User: The target is lipopolysaccharide export system protein LptH from Pseudomonas aeruginosa: LPSDREQPIRVQADSAELDDKQGVAVYRGDVVVTQGSTKLTGNTVTLKQDKNGDIEVVTSVGKPAYYEQKPAPDKDVTKAYGLTIQYFVTQNRVVLIDQAKVIQEGNTFEGEKIVYDTQRQIVNAGRATGSQVTSPRPRIDMVIQPKKKAQ

The starting minibinder is: SEEEEAFERLTRKLEEEEELEIRIDIIQALIVLLQVGVAKGKEYIKSIEDMIDDAKDIAKDTDDEEVKEDAEEAIDELEELLKERKKNQ

The predicted pose of the binder on its target:
């Protein structure tokens, strides 16, 4: 939701370690991070601040790490998985690395790497425009759900 | 540990990734794992040195100013990590 960034960030974990010199907080043990409709989970989650003290990036590792967000009041929750998830908060970007999966409006996207734009609700699975193509290469896999089940 | 496994997986993914913005994103994740104390001491010094070289190449090769700035920041952070690791050894 657009208002998510205005909400407090809440973290639940078994332990926390803060390093003010590096601007990093580490949380371990079934970690859950929430901000409004945004939820990020993993076994280890780190929050890194910029020089102003604002959260710049949240990194989660797990088996799998998990992210969810409601993009708009009339949209279903978008769900994302990966062995590593980086949420670049101010850039509205989520990078899913290894065994990446996104479920959006019933559609499933899978690949080795997925980049999700949380503001525009755009899933980029595969190579970006302008990247060099090499072989062998990871391929995306997509399942589109038919919407005609209620008659 | 799961952080060490994640570090190794991300390092391999970095070797495969060709998009410079995503390479810097991966390097940032690796920096965070090092900052949270993934294996202290000298066993990661080579990885830090390799990442410094990679980030320098990205800063030189990119035509995207935001990617260049991110790469330069990564170099600064990695050089600080390298000093800390070498000083404590």

Advisor: Every structure and outcome here is a computed prediction, not a laboratory measurement.

User: With the starting binder as the baseline, does changing its valine 36 to threonine weaken the interaction?

Advisor: Yes, the predicted interaction weakens greatly. Val36, in helix 2, rests against target Val26, and with threonine the binder has no reliable placement. Trading a methyl for a hydroxyl may spoil a hydrophobic contact that this design depends on.

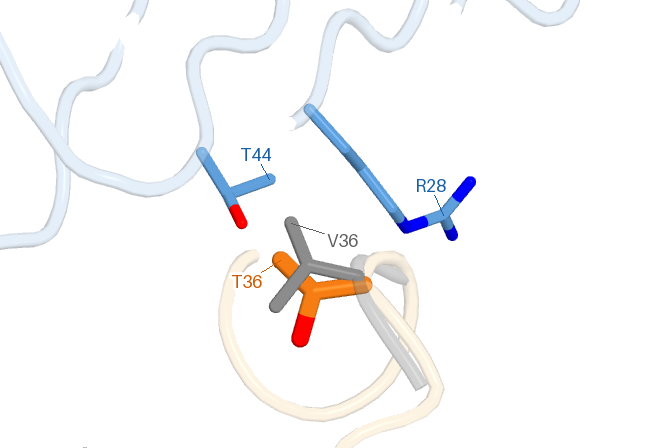
Valine 36 to threonine near target Arg28 and Thr44, with the old binder overlaid on the new pose, the old side chain gray, the new orange and target residues blue. These views use one predicted model apiece and draw its polar contacts as dashes; the discussion ignores those that don't recur across predictions.

User: Does isoleucine 24 to leucine, together with glutamine 35 to alanine, favour binding or disfavour it?

Advisor: Neither, the prediction suggests, so the baseline stays. Both lie in helix 2. Position 24 makes no lasting target contact either way, and Ala35 touches target Gln22 as glutamine does, so the long amide side chain seems dispensable here.

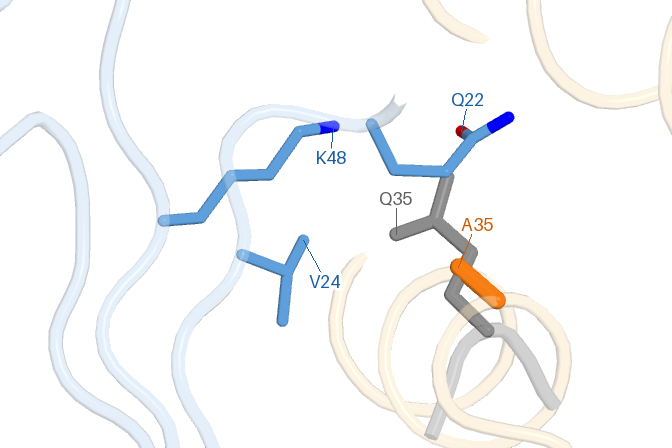
Glutamine 35 to alanine, with target Gln22, Val24 and Lys48.

User: Is it correct that the isoleucine 26 to glutamine mutant outperforms the baseline?

Advisor: No, it is predicted to underperform. Ile26, in helix 2, only grazes target Gln86 and Ile97. Glutamine hydrogen-bonds to target Lys113, but the binder shifts and loses salt bridges to target Lys63 and Lys113, which may outweigh the new bond.

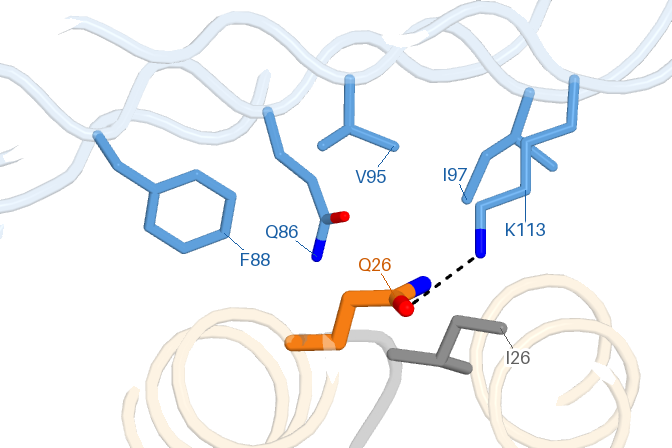
Isoleucine 26 to glutamine, with target Gln86, Ile97 and Lys113.

User: How would you characterise the impact of glutamate 2 to isoleucine on the bound state?

Advisor: The modelled bound state is stabilised, and this mutant becomes the baseline. Glu2, at the start of helix 1, hydrogen-bonds to target Asn43. Isoleucine gives up that bond but lies against both Asn43 and target Val61. Covering the nonpolar valine plausibly repays the loss.

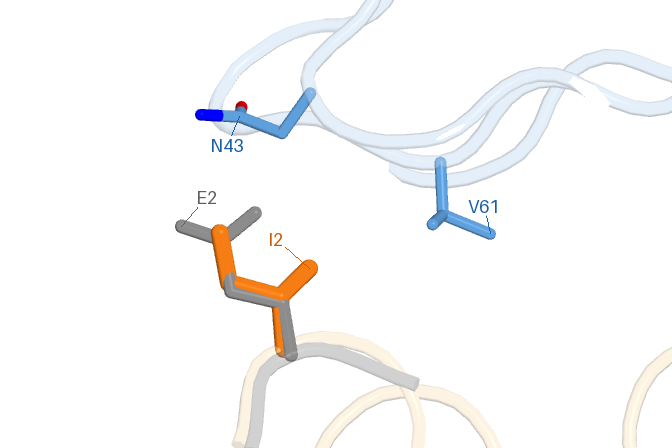
Glutamate 2 to isoleucine, with target Asn43 and Val61.

User: Say what lysine 13 to histidine does to the interaction.

Advisor: It probably loosens the predicted interaction. In the baseline, Lys13 of helix 1 forms a salt bridge with target Asp98. Histidine hydrogen-bonds to that aspartate and touches target Ile97, but being mostly uncharged, it may be a poorer partner for the acid.

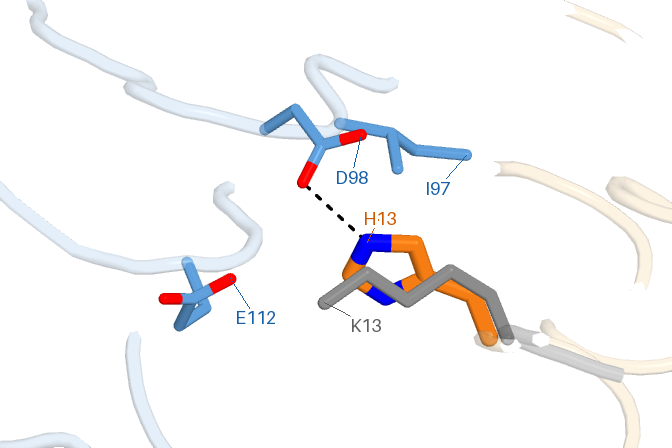
Lysine 13 to histidine, with target Ile97, Asp98 and Glu112.

User: On the baseline carrying Ile2, valine 36 to threonine would impair recognition. True?

Advisor: Not true; predicted recognition stays steady, and the baseline keeps valine. Thr36 preserves the contact with target Val26 and adds a backbone hydrogen bond with target Arg28. The same change is very costly in the starting design, so perhaps Ile2 makes the interface more tolerant.

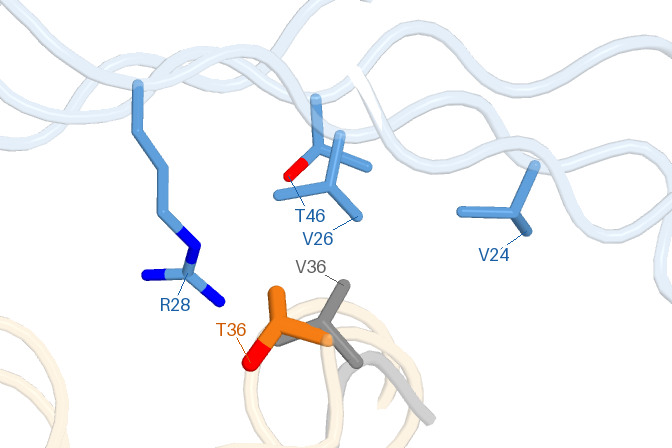
Valine 36 to threonine, with target Val24, Val26, Arg28 and Thr46.

User: Does glutamate 77 to tyrosine weaken the interaction?

Advisor: Probably yes, according to the prediction. Glu77, in helix 4, forms a salt bridge with target Lys48. Tyrosine leans against the lysine but has no negative charge to offer it, a likely reason for any loss.

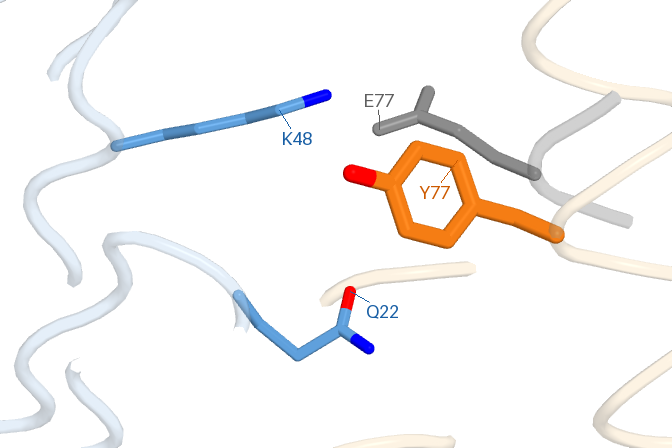
Glutamate 77 to tyrosine, with target Gln22 and Lys48.

User: Does alanine 6 to isoleucine favour binding or disfavour it?

Advisor: It strongly disfavours predicted binding. Ala6, in helix 1, sits against target Val61. Isoleucine also reaches target Gly62, but binder Glu3 loses its salt bridge to target Arg28, and binder Ile22 leaves target Lys113. The branched side chain may be too bulky where the helix lies close to the target.

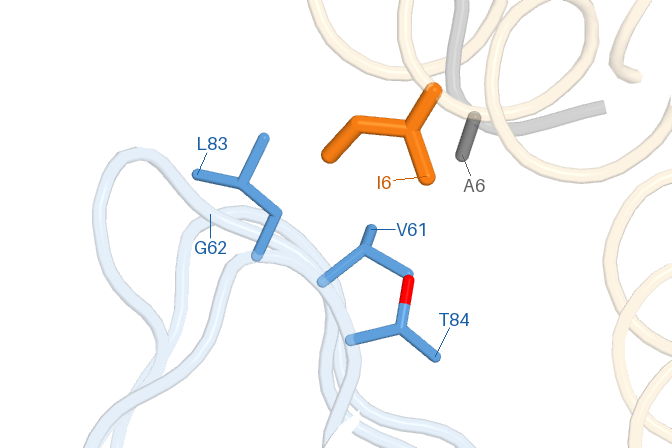
Alanine 6 to isoleucine, with target Val61, Gly62, Leu83 and Thr84.

User: Is it correct that the isoleucine 26 to tyrosine mutant outperforms the baseline?

Advisor: No, it is predicted to underperform by a wide margin. The ring presses on target Ile97 and Lys113, where isoleucine hardly reaches the surface. Meanwhile, binder Leu10 leaves target Thr84, and salt bridges to target Lys63 and Lys113 disappear. As with glutamine, a local gain seems to disturb the wider fit.

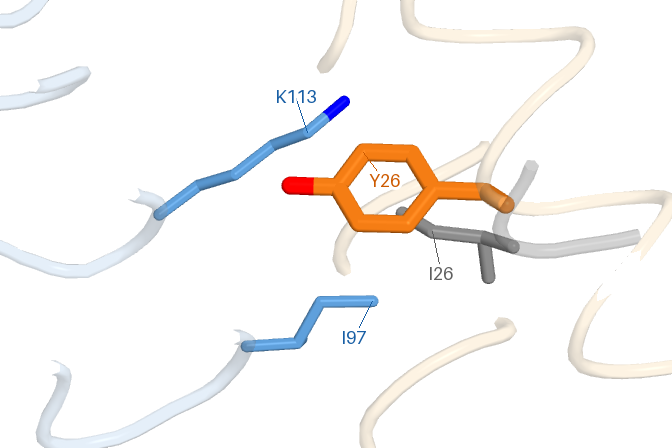
Isoleucine 26 to tyrosine, with target Ile97 and Lys113.

User: How would you characterise the impact of glutamine 28 to glutamate plus alanine 29 to glutamine?

Advisor: The modelled bound state is greatly destabilised. In helix 2, position 28 still touches target Phe88, while Gln29 keeps alanine's contact with target Gln86 and hydrogen-bonds to it and to target Thr84. However, helix 1 loses contacts, including Ala6 against target Val61. Added bulk or added charge could be responsible; the two changes are not separated.

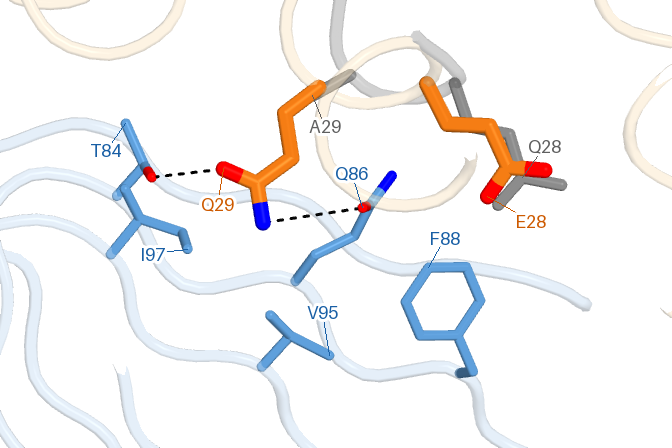
Alanine 29 to glutamine and glutamine 28 to glutamate, with target Thr84, Gln86 and Phe88.

User: Say what glutamate 77 to aspartate does to the interaction.

Advisor: It loosens the predicted interaction. The shorter acid still pairs with target Lys48, but helix 1 loses close contacts with target Thr44 and Asp98. Glutamate's reach may matter as well as its charge, though the local contacts do not settle this.

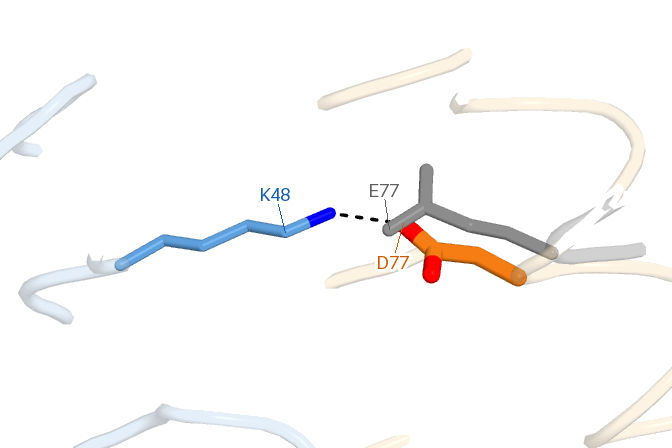
Glutamate 77 to aspartate, with target Lys48.

User: Glutamine 35 to tyrosine would impair recognition. True?

Advisor: True, predicted recognition is impaired. In this baseline Gln35 only brushes target Gln22, Val24 and Lys48. Tyrosine settles against that lysine, but the binder moves, breaking the salt bridge from its Arg9 to target Asp98 and the contact of its Leu10 with target Thr84. Accommodating the ring may force that move.

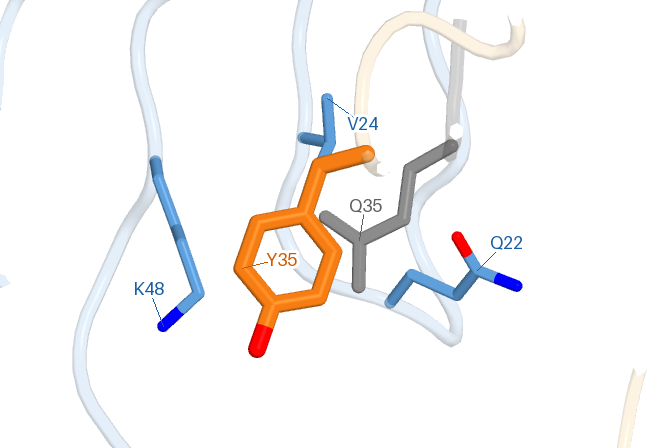
Glutamine 35 to tyrosine, with target Gln22, Val24 and Lys48.

User: Does valine 32 to tyrosine, combined with glutamate 77 to tryptophan, weaken the interaction?

Advisor: Yes, it weakens the computed interaction. Val32, in helix 2, touches target Thr46, and tyrosine extends this to target Lys48, Val57 and Thr59. Trp77 covers target Gln22, Val24 and Lys48 but forfeits the salt bridge, and binder Glu3 loses its bridge to target Arg28. Broader packing apparently fails to compensate, though neither change can be blamed alone.

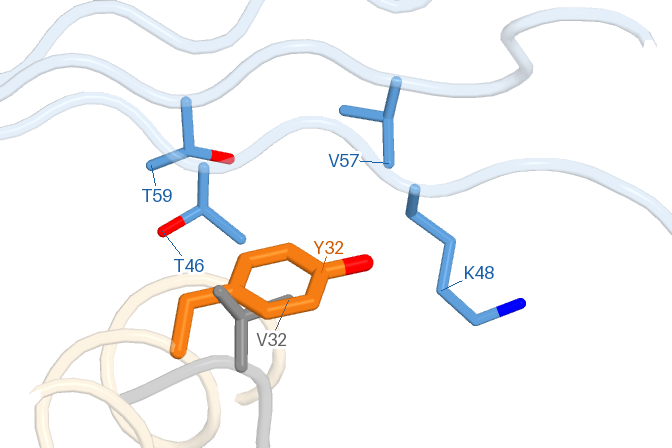
Valine 32 to tyrosine, with target Thr46, Lys48, Val57 and Thr59.

User: Does arginine 9 to tyrosine favour binding or disfavour it?

Advisor: It heavily disfavours predicted binding. Arg9, in helix 1, lies against target Leu83 and forms a salt bridge with target Asp98. The mutant has no dependable bound arrangement, which suggests that a rigid, neutral ring cannot replace arginine's combination of reach and charge.

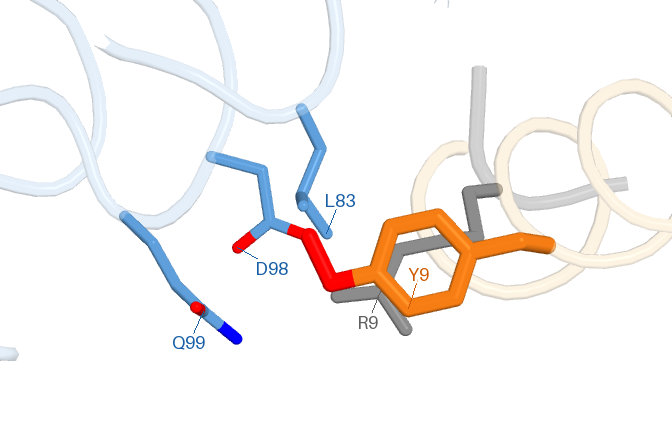
Arginine 9 to tyrosine, with target Leu83, Asp98 and Gln99.

User: Is it correct that the mutant with leucine 10 to isoleucine and valine 36 to glutamate outperforms the baseline?

Advisor: No, its predicted performance is far poorer. In the baseline, Leu10 of helix 1 nestles against target Thr84 and Ile97, and Val36 against target Val26; the mutant cannot be placed with confidence. Branching near the backbone at 10, or a charge facing valine at 36, could each do harm.

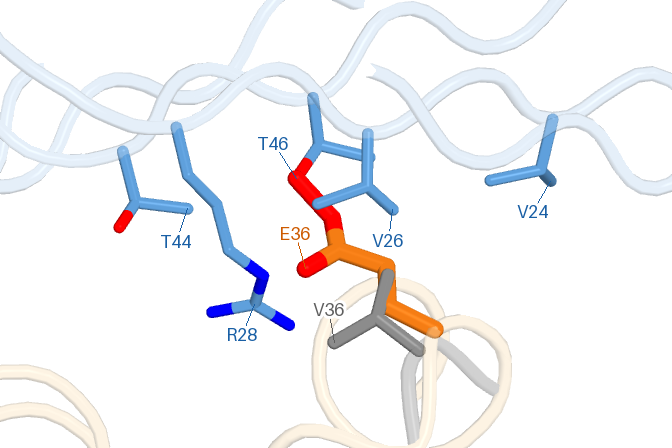
Valine 36 to glutamate, with target Val24, Val26, Arg28 and Thr46.

User: How would you characterise the impact of glutamate 73 to arginine?

Advisor: The modelled bound state is about as stable as before, so the baseline stays. Glu73, in helix 4, lies near the like-charged target Glu56, and arginine turns this into a salt bridge. The contacts do not explain why that brings no benefit.

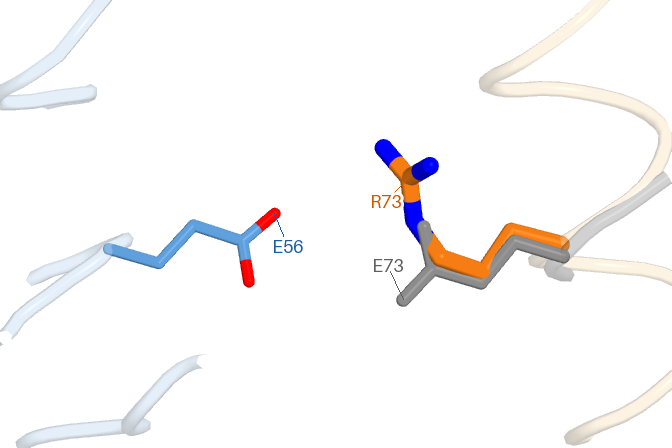
Glutamate 73 to arginine, with target Glu56.

User: Say what glutamate 19 to aspartate, together with valine 38 to lysine, does to the interaction.

Advisor: The pair tightens the predicted interaction, and both changes join the baseline. Both sit in loops. Asp19 gives up glutamate's salt bridge to target Lys113, while Lys38 forms one with the target's Glu17, where valine has no lasting contact. The new bridge is a plausible cause, but neither change appears alone.

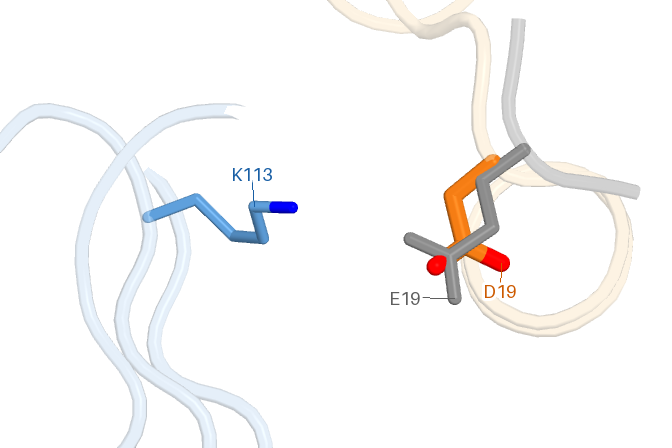
Glutamate 19 to aspartate, with target Lys113.

User: Valine 36 to isoleucine would impair recognition. True?

Advisor: Not true; predicted recognition improves, and this mutant becomes the baseline. Ile36 keeps the contact with target Val26 and the backbone hydrogen bond with target Arg28, and also reaches target Thr46. Binder Gln35 gains a hydrogen bond to target Lys48. The extra carbon seems to fill space while keeping the contact nonpolar.

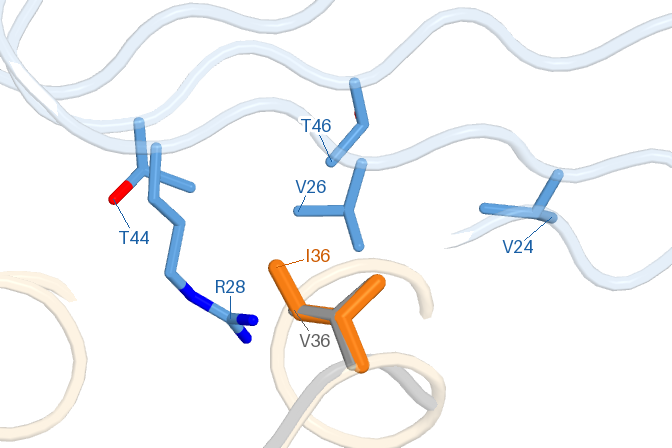
Valine 36 to isoleucine, with target Val26, Arg28 and Thr46.

User: Does changing the binder's glutamate 17 to tyrosine weaken the interaction?

Advisor: Yes, the predicted interaction weakens greatly. This loop glutamate forms a salt bridge with target Lys113. Tyrosine instead hydrogen-bonds to target Glu112 and touches target Pro138, and the binder shifts, taking its Leu10 off target Thr84 and Ile97. The bridge may help hold helix 1 in position.

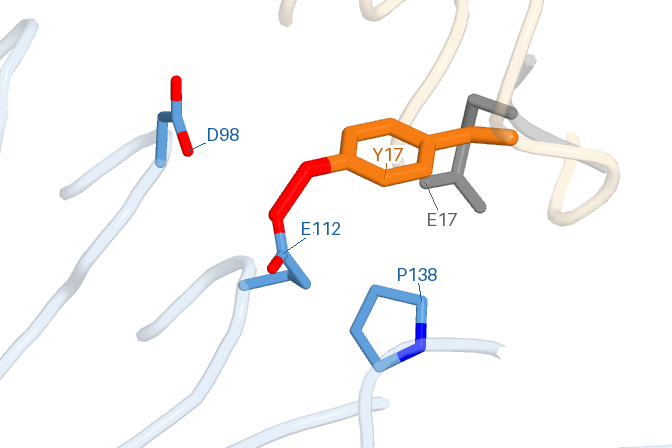
Glutamate 17 to tyrosine near target Asp98, Glu112 and Pro138, with the old binder overlaid on the new pose.

User: Which design is best overall, and what does this target want from a binder?

Advisor: The best carries glutamate 2 to isoleucine, glutamate 19 to aspartate, valine 36 to isoleucine and valine 38 to lysine. It is predicted to bind far better than the start, with a confidently modelled interface.

Its sequence is: SIEEEAFERLTRKLEEEEDLEIRIDIIQALIVLLQIGKAKGKEYIKSIEDMIDDAKDIAKDTDDEEVKEDAEEAIDELEELLKERKKNQ

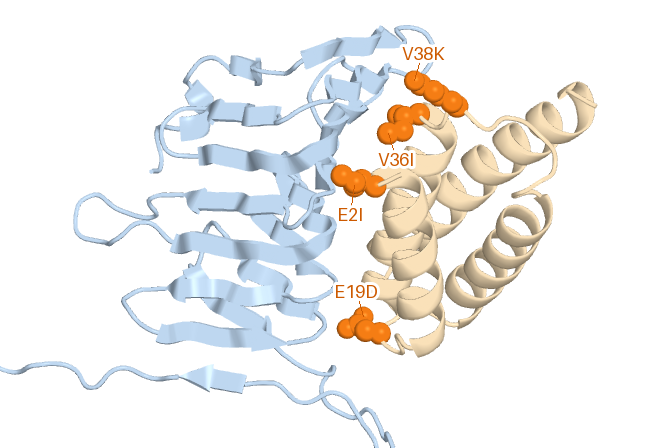
The final complex, with the target pale blue, the binder pale orange and side chains that differ from the start as orange spheres.

The predictions favour modestly sized nonpolar side chains on helices 1 and 2, laid against the target's strands: binder Ile2 and Ala6 on target Val61, Leu10 on target Thr84 and Ile97, Ala29 on target Gln86, Val32 on target Thr46, and Ile36 on target Val26 and Thr46.

Around these, they favour complementary charges. Binder Arg9 and Lys13 face target Asp98, with Lys13 also reaching target Glu112. Binder Glu3, Glu5, Glu17 and Glu77 meet target Arg28, Lys63, Lys113 and Lys48 respectively, and binder Glu21 and Asp25 meet target Arg93. The binder's Asp19 and Lys38 are favoured as a pair, although neither holds a steady target contact in the final model.

They disfavour extra bulk at binder position 6, glutamine or tyrosine at 26, a shorter acid at 77, and tyrosine at 9, 17, 35 and probably 77. Threonine at 36 is at best neutral. New contacts tend not to improve predicted binding when they come at the cost of existing salt bridges or the seating of helix 1.